Interviewer: A lone tyrosine stands among the loops and prolines of this site on a CoA-binding domain-containing protein from Smittium.

The target sequence is: MSNPSQVAFLSRKVFGVAGASVDVSKYGNRVLKFYKSHNRNVIPINPKEKTIEDLEVVKTVPELVEMANVKYHVEPSQIALSIVTPPRVSEQILHDAAKAGIKQVWMQPGSEPANWQELSLTLGLDSVGGGPCVLMT

The starting minibinder, 67 residues long, is: QNFPPPSSIKTEEELFEAVQEFPLYVLRTGSERARREFRRYDRAAHRQLRRIRRAAGEEGEGEEEDQ

Computed backbone of the complex, before any changes:
């Protein structure tokens, strides 16, 4: 039924969505709305937009950590990061997350770098990847 | 629901766009057949990503590229 990494991910207090989009037809918009509809604290990450789905947007993983702390009083270990980005971008996001103290990441289908399992192990991340989609939980 | 074979997709960004649409198809149909189709597609997509990376000289797996 439940994968331990998925359970750990979903039990976090604040959810970041890297690759969040204003475009309702895009997967990054659907993931963001999933968190909103389940009454979860969610912060969109997008380099261009100021607001997505009435949520204040941050540009980077460090800004996600800062907002999670200021707005929700949450430490990095209680942040979970959904990744909906091309694999090269996801690779950088994994490094940024590890550096920031985020432990729980979920790479949506298509976002995984080729070496995502080895990279996650090296970076000390508890990663979900290889097919599972958060929308199906 | 038009999902081109991953082997026909030559850029990382196009591959990402194609793969991420498949879960939406699975959600719309809600069938185990669609889930099996997705698993096959996703596996092929991972192989194609490796090919794209090797062609660009970016993927280091410690293996020789000899075919």

How do they meet?

Designer: The binder's first helix runs from target P86 and P87, past P109 and that tyrosine, Y27, to L135 and M136. Its second helix faces target E112, P113 and A114, and the loop after it reaches target R88. All structures and outcomes here are computed predictions, not measurements. Each variant is compared with the template, meaning the best design so far.

Interviewer: Could Q20→N + D42→N in the binder weaken the interaction?

Designer: Unlikely; the pair is predicted to strengthen it, and becomes the template. Binder N20 lies against target Y27, as the longer glutamine does. On the second helix, D42 sits near the similarly negative target E112, whereas neutral N42 hydrogen-bonds to the target's G130 backbone. Relief of repulsion plausibly helps, though neither edit is tested alone.

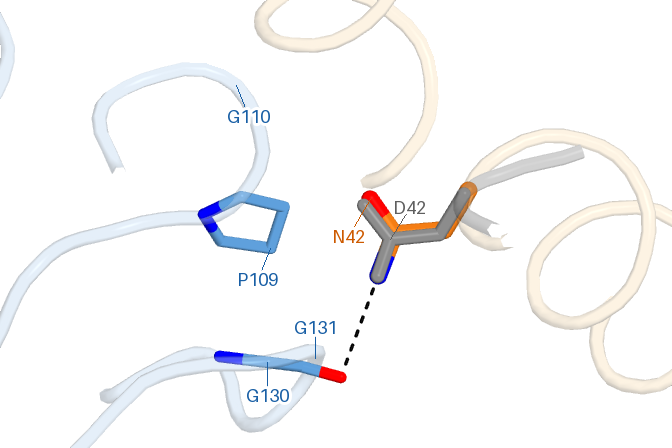
D42→N near target P109, G110, G130 and G131, with the old side chain gray, the new one orange and target residues blue. Dashes in these pictures mark polar contacts in a single prediction; the text goes by what most predictions agree on, which may be fewer bonds.

Interviewer: Does binding survive V19→A intact?

Designer: No, it is predicted to weaken, so valine stays. From the first helix, V19 rests on target P109 and G110, which alanine scarcely reaches. Glycine leaves its backbone exposed, and valine's branches probably help cover it.

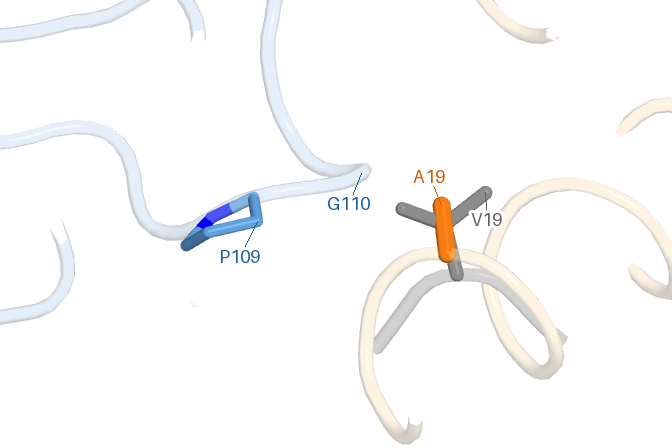
V19→A beside target P109 and G110.

Interviewer: Would P23→L tighten or loosen the grip on the target?

Designer: Tighten it greatly, in the prediction, and L23 joins the template. Both residues touch target Y27, P109 and C133. Leucine probably fills that hydrophobic space better, and it restores a backbone hydrogen-bond donor within the first helix. The gain comes even though binder F16 loses target G110 and binder H46 loses target A114.

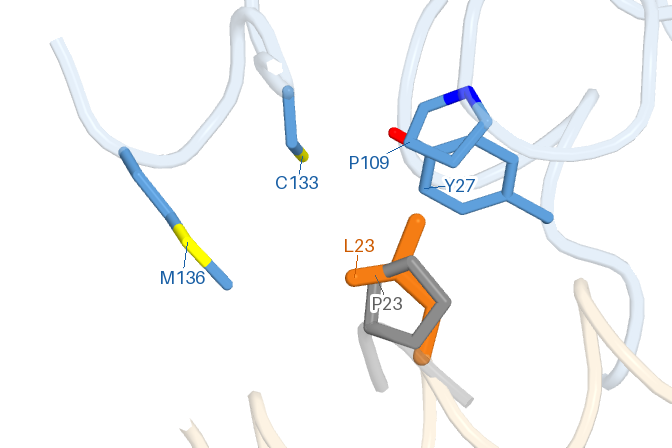
P23→L among target Y27, P109, C133 and M136.

Interviewer: Does the N20→E variant weaken or strengthen the association?

Designer: It is expected to weaken it, so N20 remains. Glutamate keeps the packing against target Y27, bonds to its backbone and forms a salt bridge with target K26. However, binder E12 loses its hydrogen bond to the target's R88 backbone. That loss, or the cost of stripping water from a charge, may outweigh the additions.

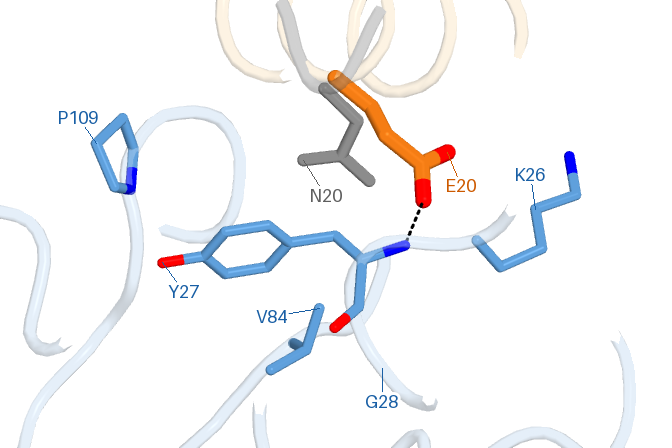
N20→E with target K26, Y27, V84 and P109.

Interviewer: Could L24→M weaken the interaction?

Designer: Unlikely; predicted binding stays similar, and the template keeps leucine. On the first helix, L24 touches target Y27. Flexible methionine also reaches target K26 and R30, and binder L27 now meets the tyrosine, but the wider contact brings no evident benefit.

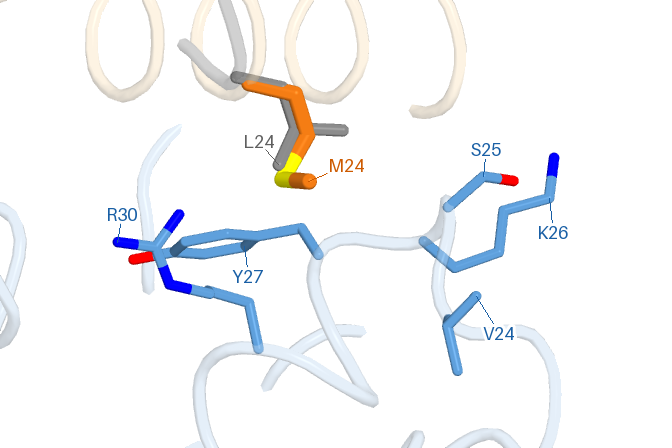
L24→M near target K26, Y27 and R30.

Interviewer: Does binding survive E58→D intact?

Designer: Yes, intact by prediction, with no change of template. Either acid in this binder loop forms a salt bridge with target R88, so the shorter reach seems unimportant.

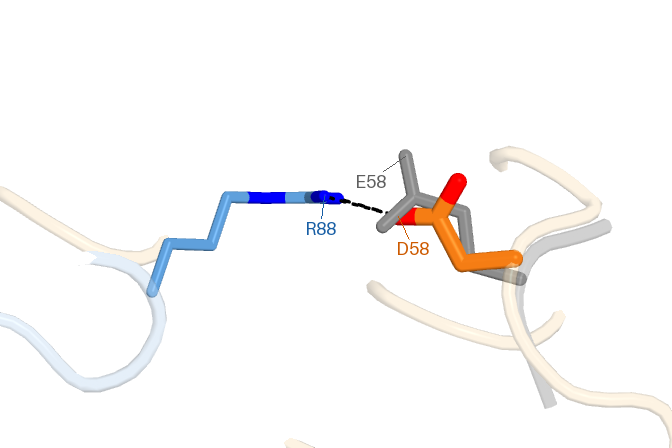
E58→D with target R88.

Interviewer: Would L24→D + R50→S tighten or loosen the grip?

Designer: Loosen it, as modelled, so neither is kept. Binder D24 still touches target Y27, adding a backbone hydrogen bond to it and a salt bridge with target R30. Position 50, on the second helix, only grazes target A114 either way. The contacts don't explain the decline; aspartate's poor fit to helices might, but the edits aren't separated.

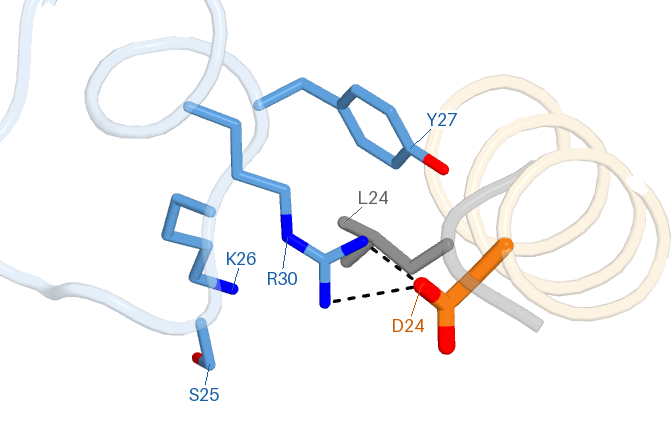
L24→D beside target S25, K26, Y27 and R30.

Interviewer: Does the E58→H variant weaken or strengthen the association?

Designer: Neither, the prediction says, and the template stands. Histidine finds no lasting partner, and target R88 loses its salt bridges to both binder positions 58 and 12. Those charge pairs appear to contribute little, perhaps because water competes for them.

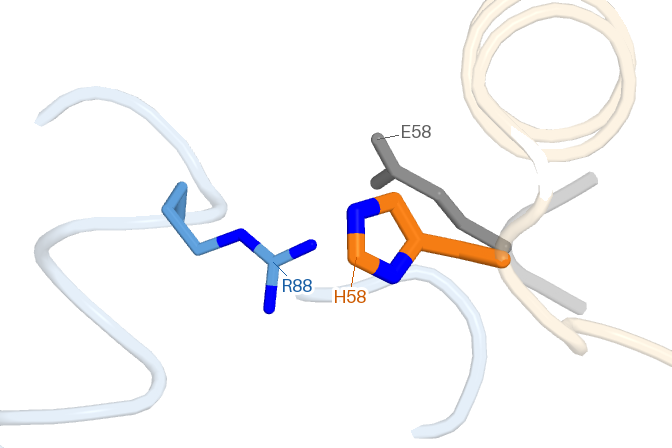
E58→H with target R88.

Interviewer: Could F16→Y + L27→I weaken the interaction?

Designer: Yes, weakening is predicted, and both first-helix edits are dropped. Binder F16 lies across target V84, T85 and P86; tyrosine keeps those, adds target G110 and bonds to the V84 backbone. Binder L27 touches target L135 and M136, but isoleucine misses M136. Binder E12 also loses its backbone bond to target R88. Either accommodating the hydroxyl or losing hydrophobic contact could be responsible.

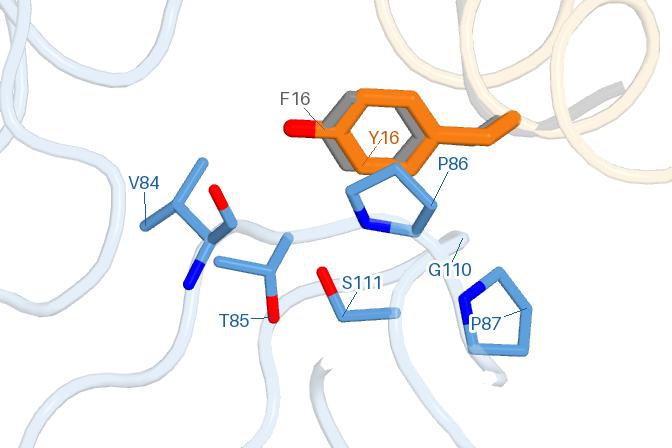
F16→Y against target V84, T85, P86 and G110.

Interviewer: Does binding survive E59→R intact?

Designer: Yes, it is computed to be about the same, so the template holds. Binder E59 only brushes target A114 from the loop, and arginine settles on nothing. Neighboring E58 loses its bridge to target R88, again at no apparent cost.

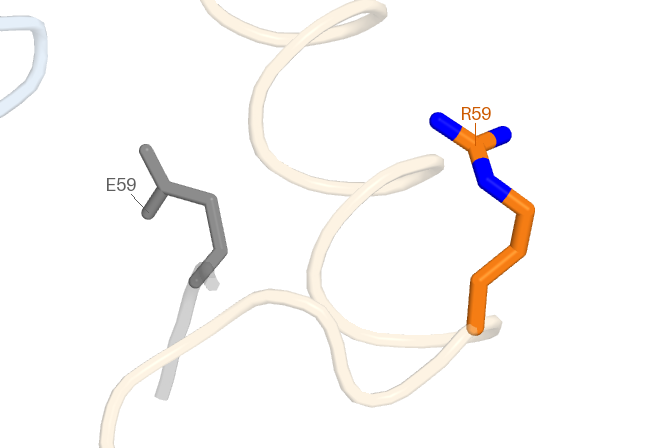
E59→R, with the old binder laid onto the new pose and no target residue near enough to draw.

Interviewer: Would E13→Q + F16→L tighten or loosen the grip?

Designer: Loosen it sharply, by prediction, so both are discarded. On the first helix, E13 leans on target P86, which glutamine hardly touches. Binder L16 keeps target T85 and P86 and gains G110, but loses V84. I suspect leucine cannot replace the broad aromatic face, although the loss at position 13 may also count.

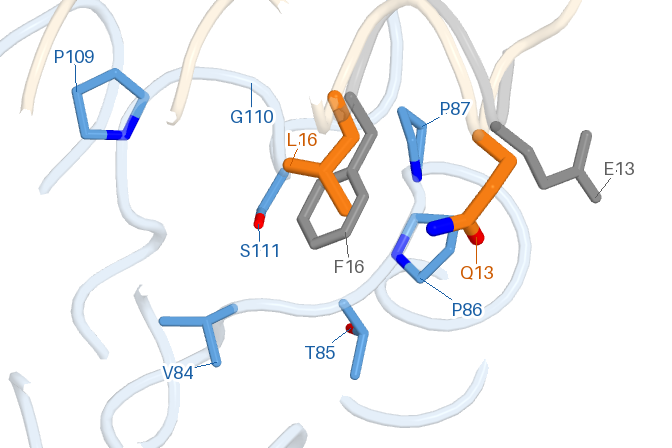
F16→L and E13→Q near target V84, T85, P86 and G110.

Interviewer: Does the V19→T + L49→Y variant weaken or strengthen the association?

Designer: It weakens the modelled association greatly and is not kept. Binder T19 holds target G110 but loses P109. On the second helix, Y49 touches target P87, P113 and A114, just as leucine does. Threonine swaps a methyl for a hydroxyl, and its reduced packing echoes the alanine variant, but tyrosine's bulk could contribute too.

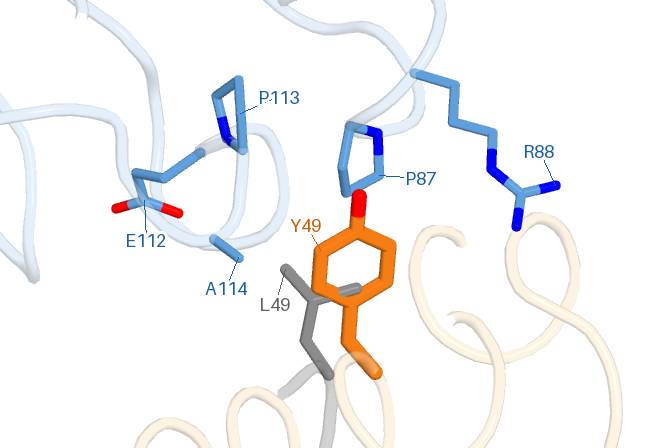
L49→Y beside target P87, P113 and A114.

Interviewer: Could N20→Q + H46→R weaken the interaction?

Designer: Yes, that is the expectation, and the template is unchanged. Binder Q20 keeps target Y27 and adds a bond to the target's P109 backbone. On the second helix, H46 touches and hydrogen-bonds to target E112; arginine makes a salt bridge there and bonds to the backbone of target P113 and A114. Despite these additions, a longer residue at binder position 20 again accompanies a decline, though arginine may share the blame.

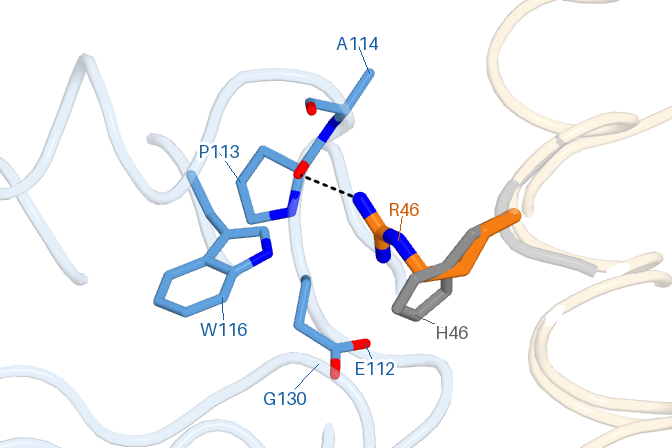
H46→R with target E112, P113 and A114.

Interviewer: Does binding survive R53→H intact?

Designer: Yes, predicted binding is level, and R53 stays. This second-helix arginine pairs with target E91 but sits near the positive target R88. Histidine gives up both and rests on target A114, so the lost attraction and relieved repulsion may cancel.

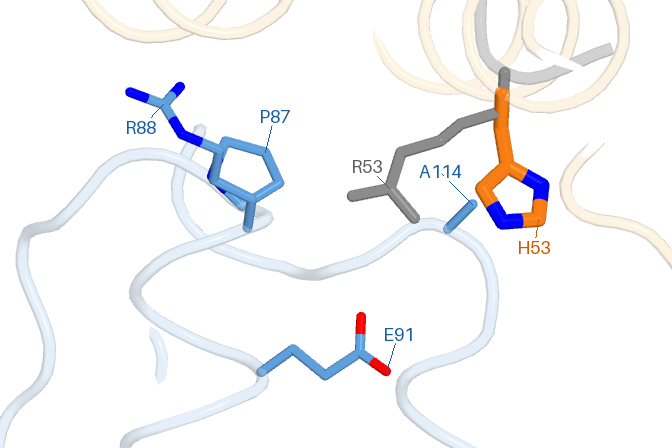
R53→H near target P87, R88, E91 and A114.

Interviewer: Would L49→N + E58→G tighten or loosen the grip?

Designer: Neither, as computed, so the template carries on. Binder N49 trades leucine's packing on target P87, P113 and A114 for a hydrogen bond to the target's E112 backbone. Glycine removes the loop's bridge to target R88. A hydrophobic residue at binder position 49 thus appears optional, at least in this pairing.

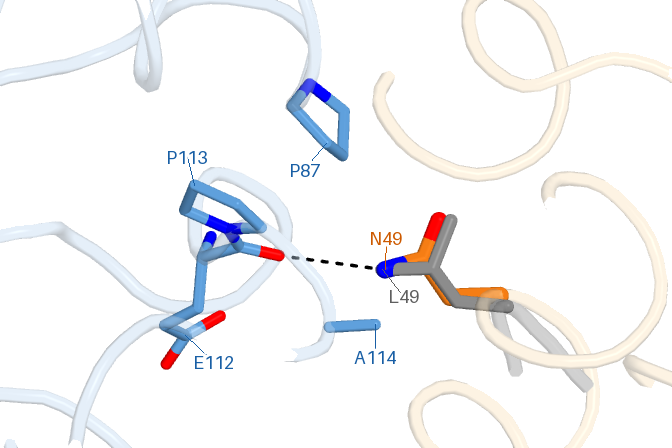
L49→N among target P87, E112, P113 and A114.

Interviewer: Does the R50→K variant weaken or strengthen the association?

Designer: It is expected to do neither, and arginine remains. Both side chains are positive and only skim target A114. Binder H46 picks up contact with that alanine, without noticeable effect.

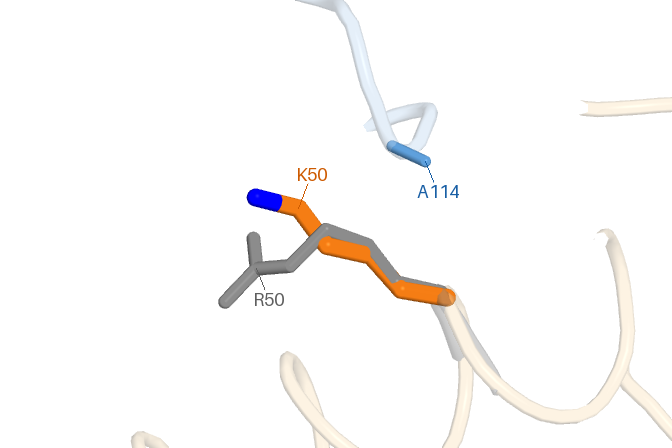
R50→K with target A114.

Interviewer: Could E21→P weaken the interaction?

Designer: Yes, severely in the prediction, so it is rejected. Binder E21 hardly meets target S25, and proline has no stable contact, so little is lost directly. More likely, proline distorts the first helix amid its contact residues. Consistent with that, binder E12 loses its backbone bond to target R88.

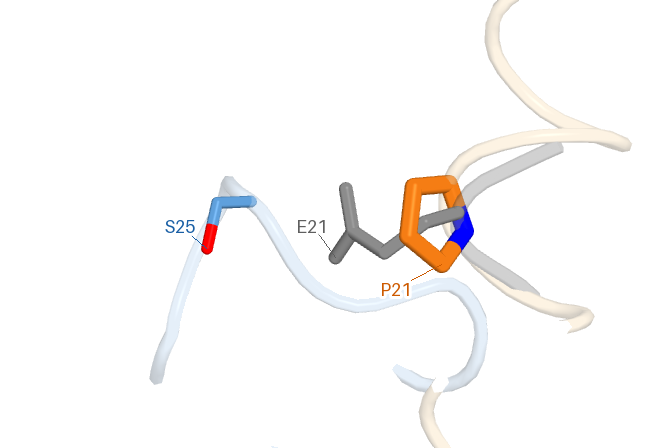
E21→P with target S25.

Interviewer: Does binding survive F38→T + E58→W intact?

Designer: No, modelled binding falls steeply, and neither carries forward. On the second helix, T38 still touches target P109, while binder W58 loses the bridge to target R88. New backbone bonds, from binder R35 to target M136 and binder N42 to target G110, don't rescue it. Other edits at position 58 are tolerated, which points toward the loss of phenylalanine's ring against proline, though tryptophan is untested alone.

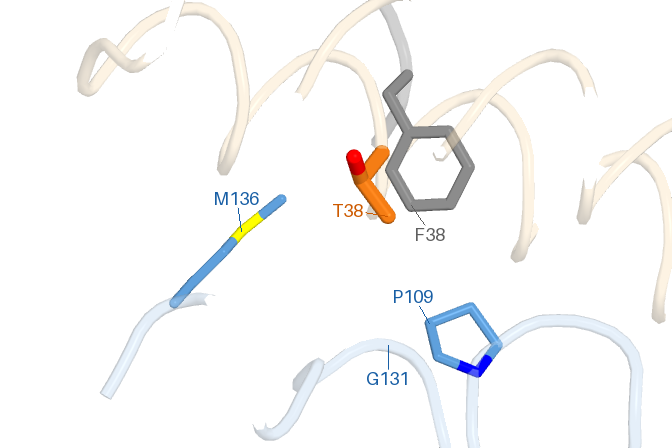
F38→T near target P109, G131 and M136.

Interviewer: Would E12→F + F16→L tighten or loosen the grip?

Designer: It is predicted to loosen drastically, leaving the template in place. There, first-helix E12 touches target P87 and holds R88 by both backbone and charge, while binder F16 covers target V84 through P86. The variant cannot be placed reliably, so its contacts can't be read. Both variants containing L16 fare very poorly, but neither isolates it.

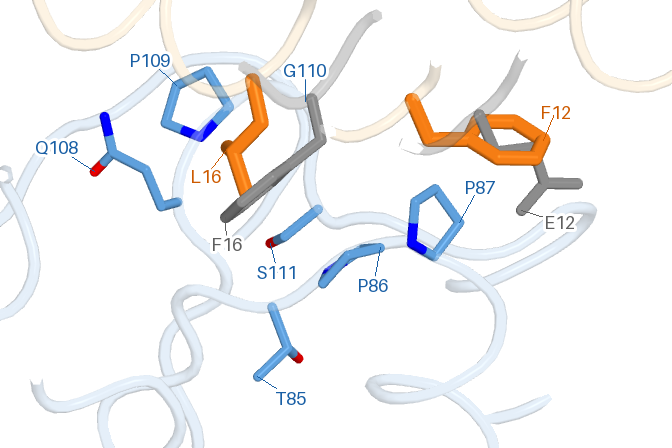
F16→L and E12→F with target T85, P86, P87, P109 and G110.

Interviewer: Which design comes out best overall?

Designer: The one carrying Q20→N + P23→L + D42→N. It is predicted to bind far better than the start, with a confidently modelled interface.

Its sequence is: QNFPPPSSIKTEEELFEAVNEFLLYVLRTGSERARREFRRYNRAAHRQLRRIRRAAGEEGEGEEEDQ

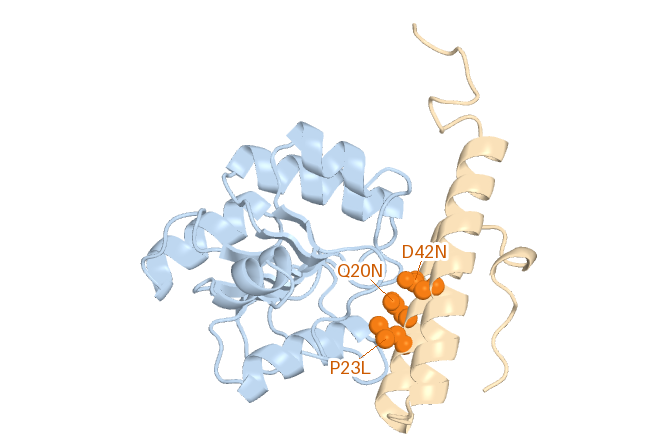
The whole final complex, with the target pale blue, the binder pale orange and side chains that differ from the start as orange spheres.

Interviewer: What does this target want from a binder?

Designer: The predictions favor an unbroken first helix with hydrophobic side chains around target P109. The clearest cases are binder L23, which also meets target Y27 and C133, and binder V19, which also covers target G110. Paired edits suggest keeping binder F16 on target V84 through P86, binder F38 on target P109, and leucines at binder positions 24 and 27.

Among the binder's polar residues, they favor short, neutral N20 beside target Y27, together with N42 in place of an acid near target E112. Binder positions 50, 53, 58 and 59 tolerate the single edits tried, without gain. The predictions argue against proline in the middle of the first helix, against shrinking the central hydrophobic residues, and against assuming that an extra salt bridge or hydrogen bond improves a design.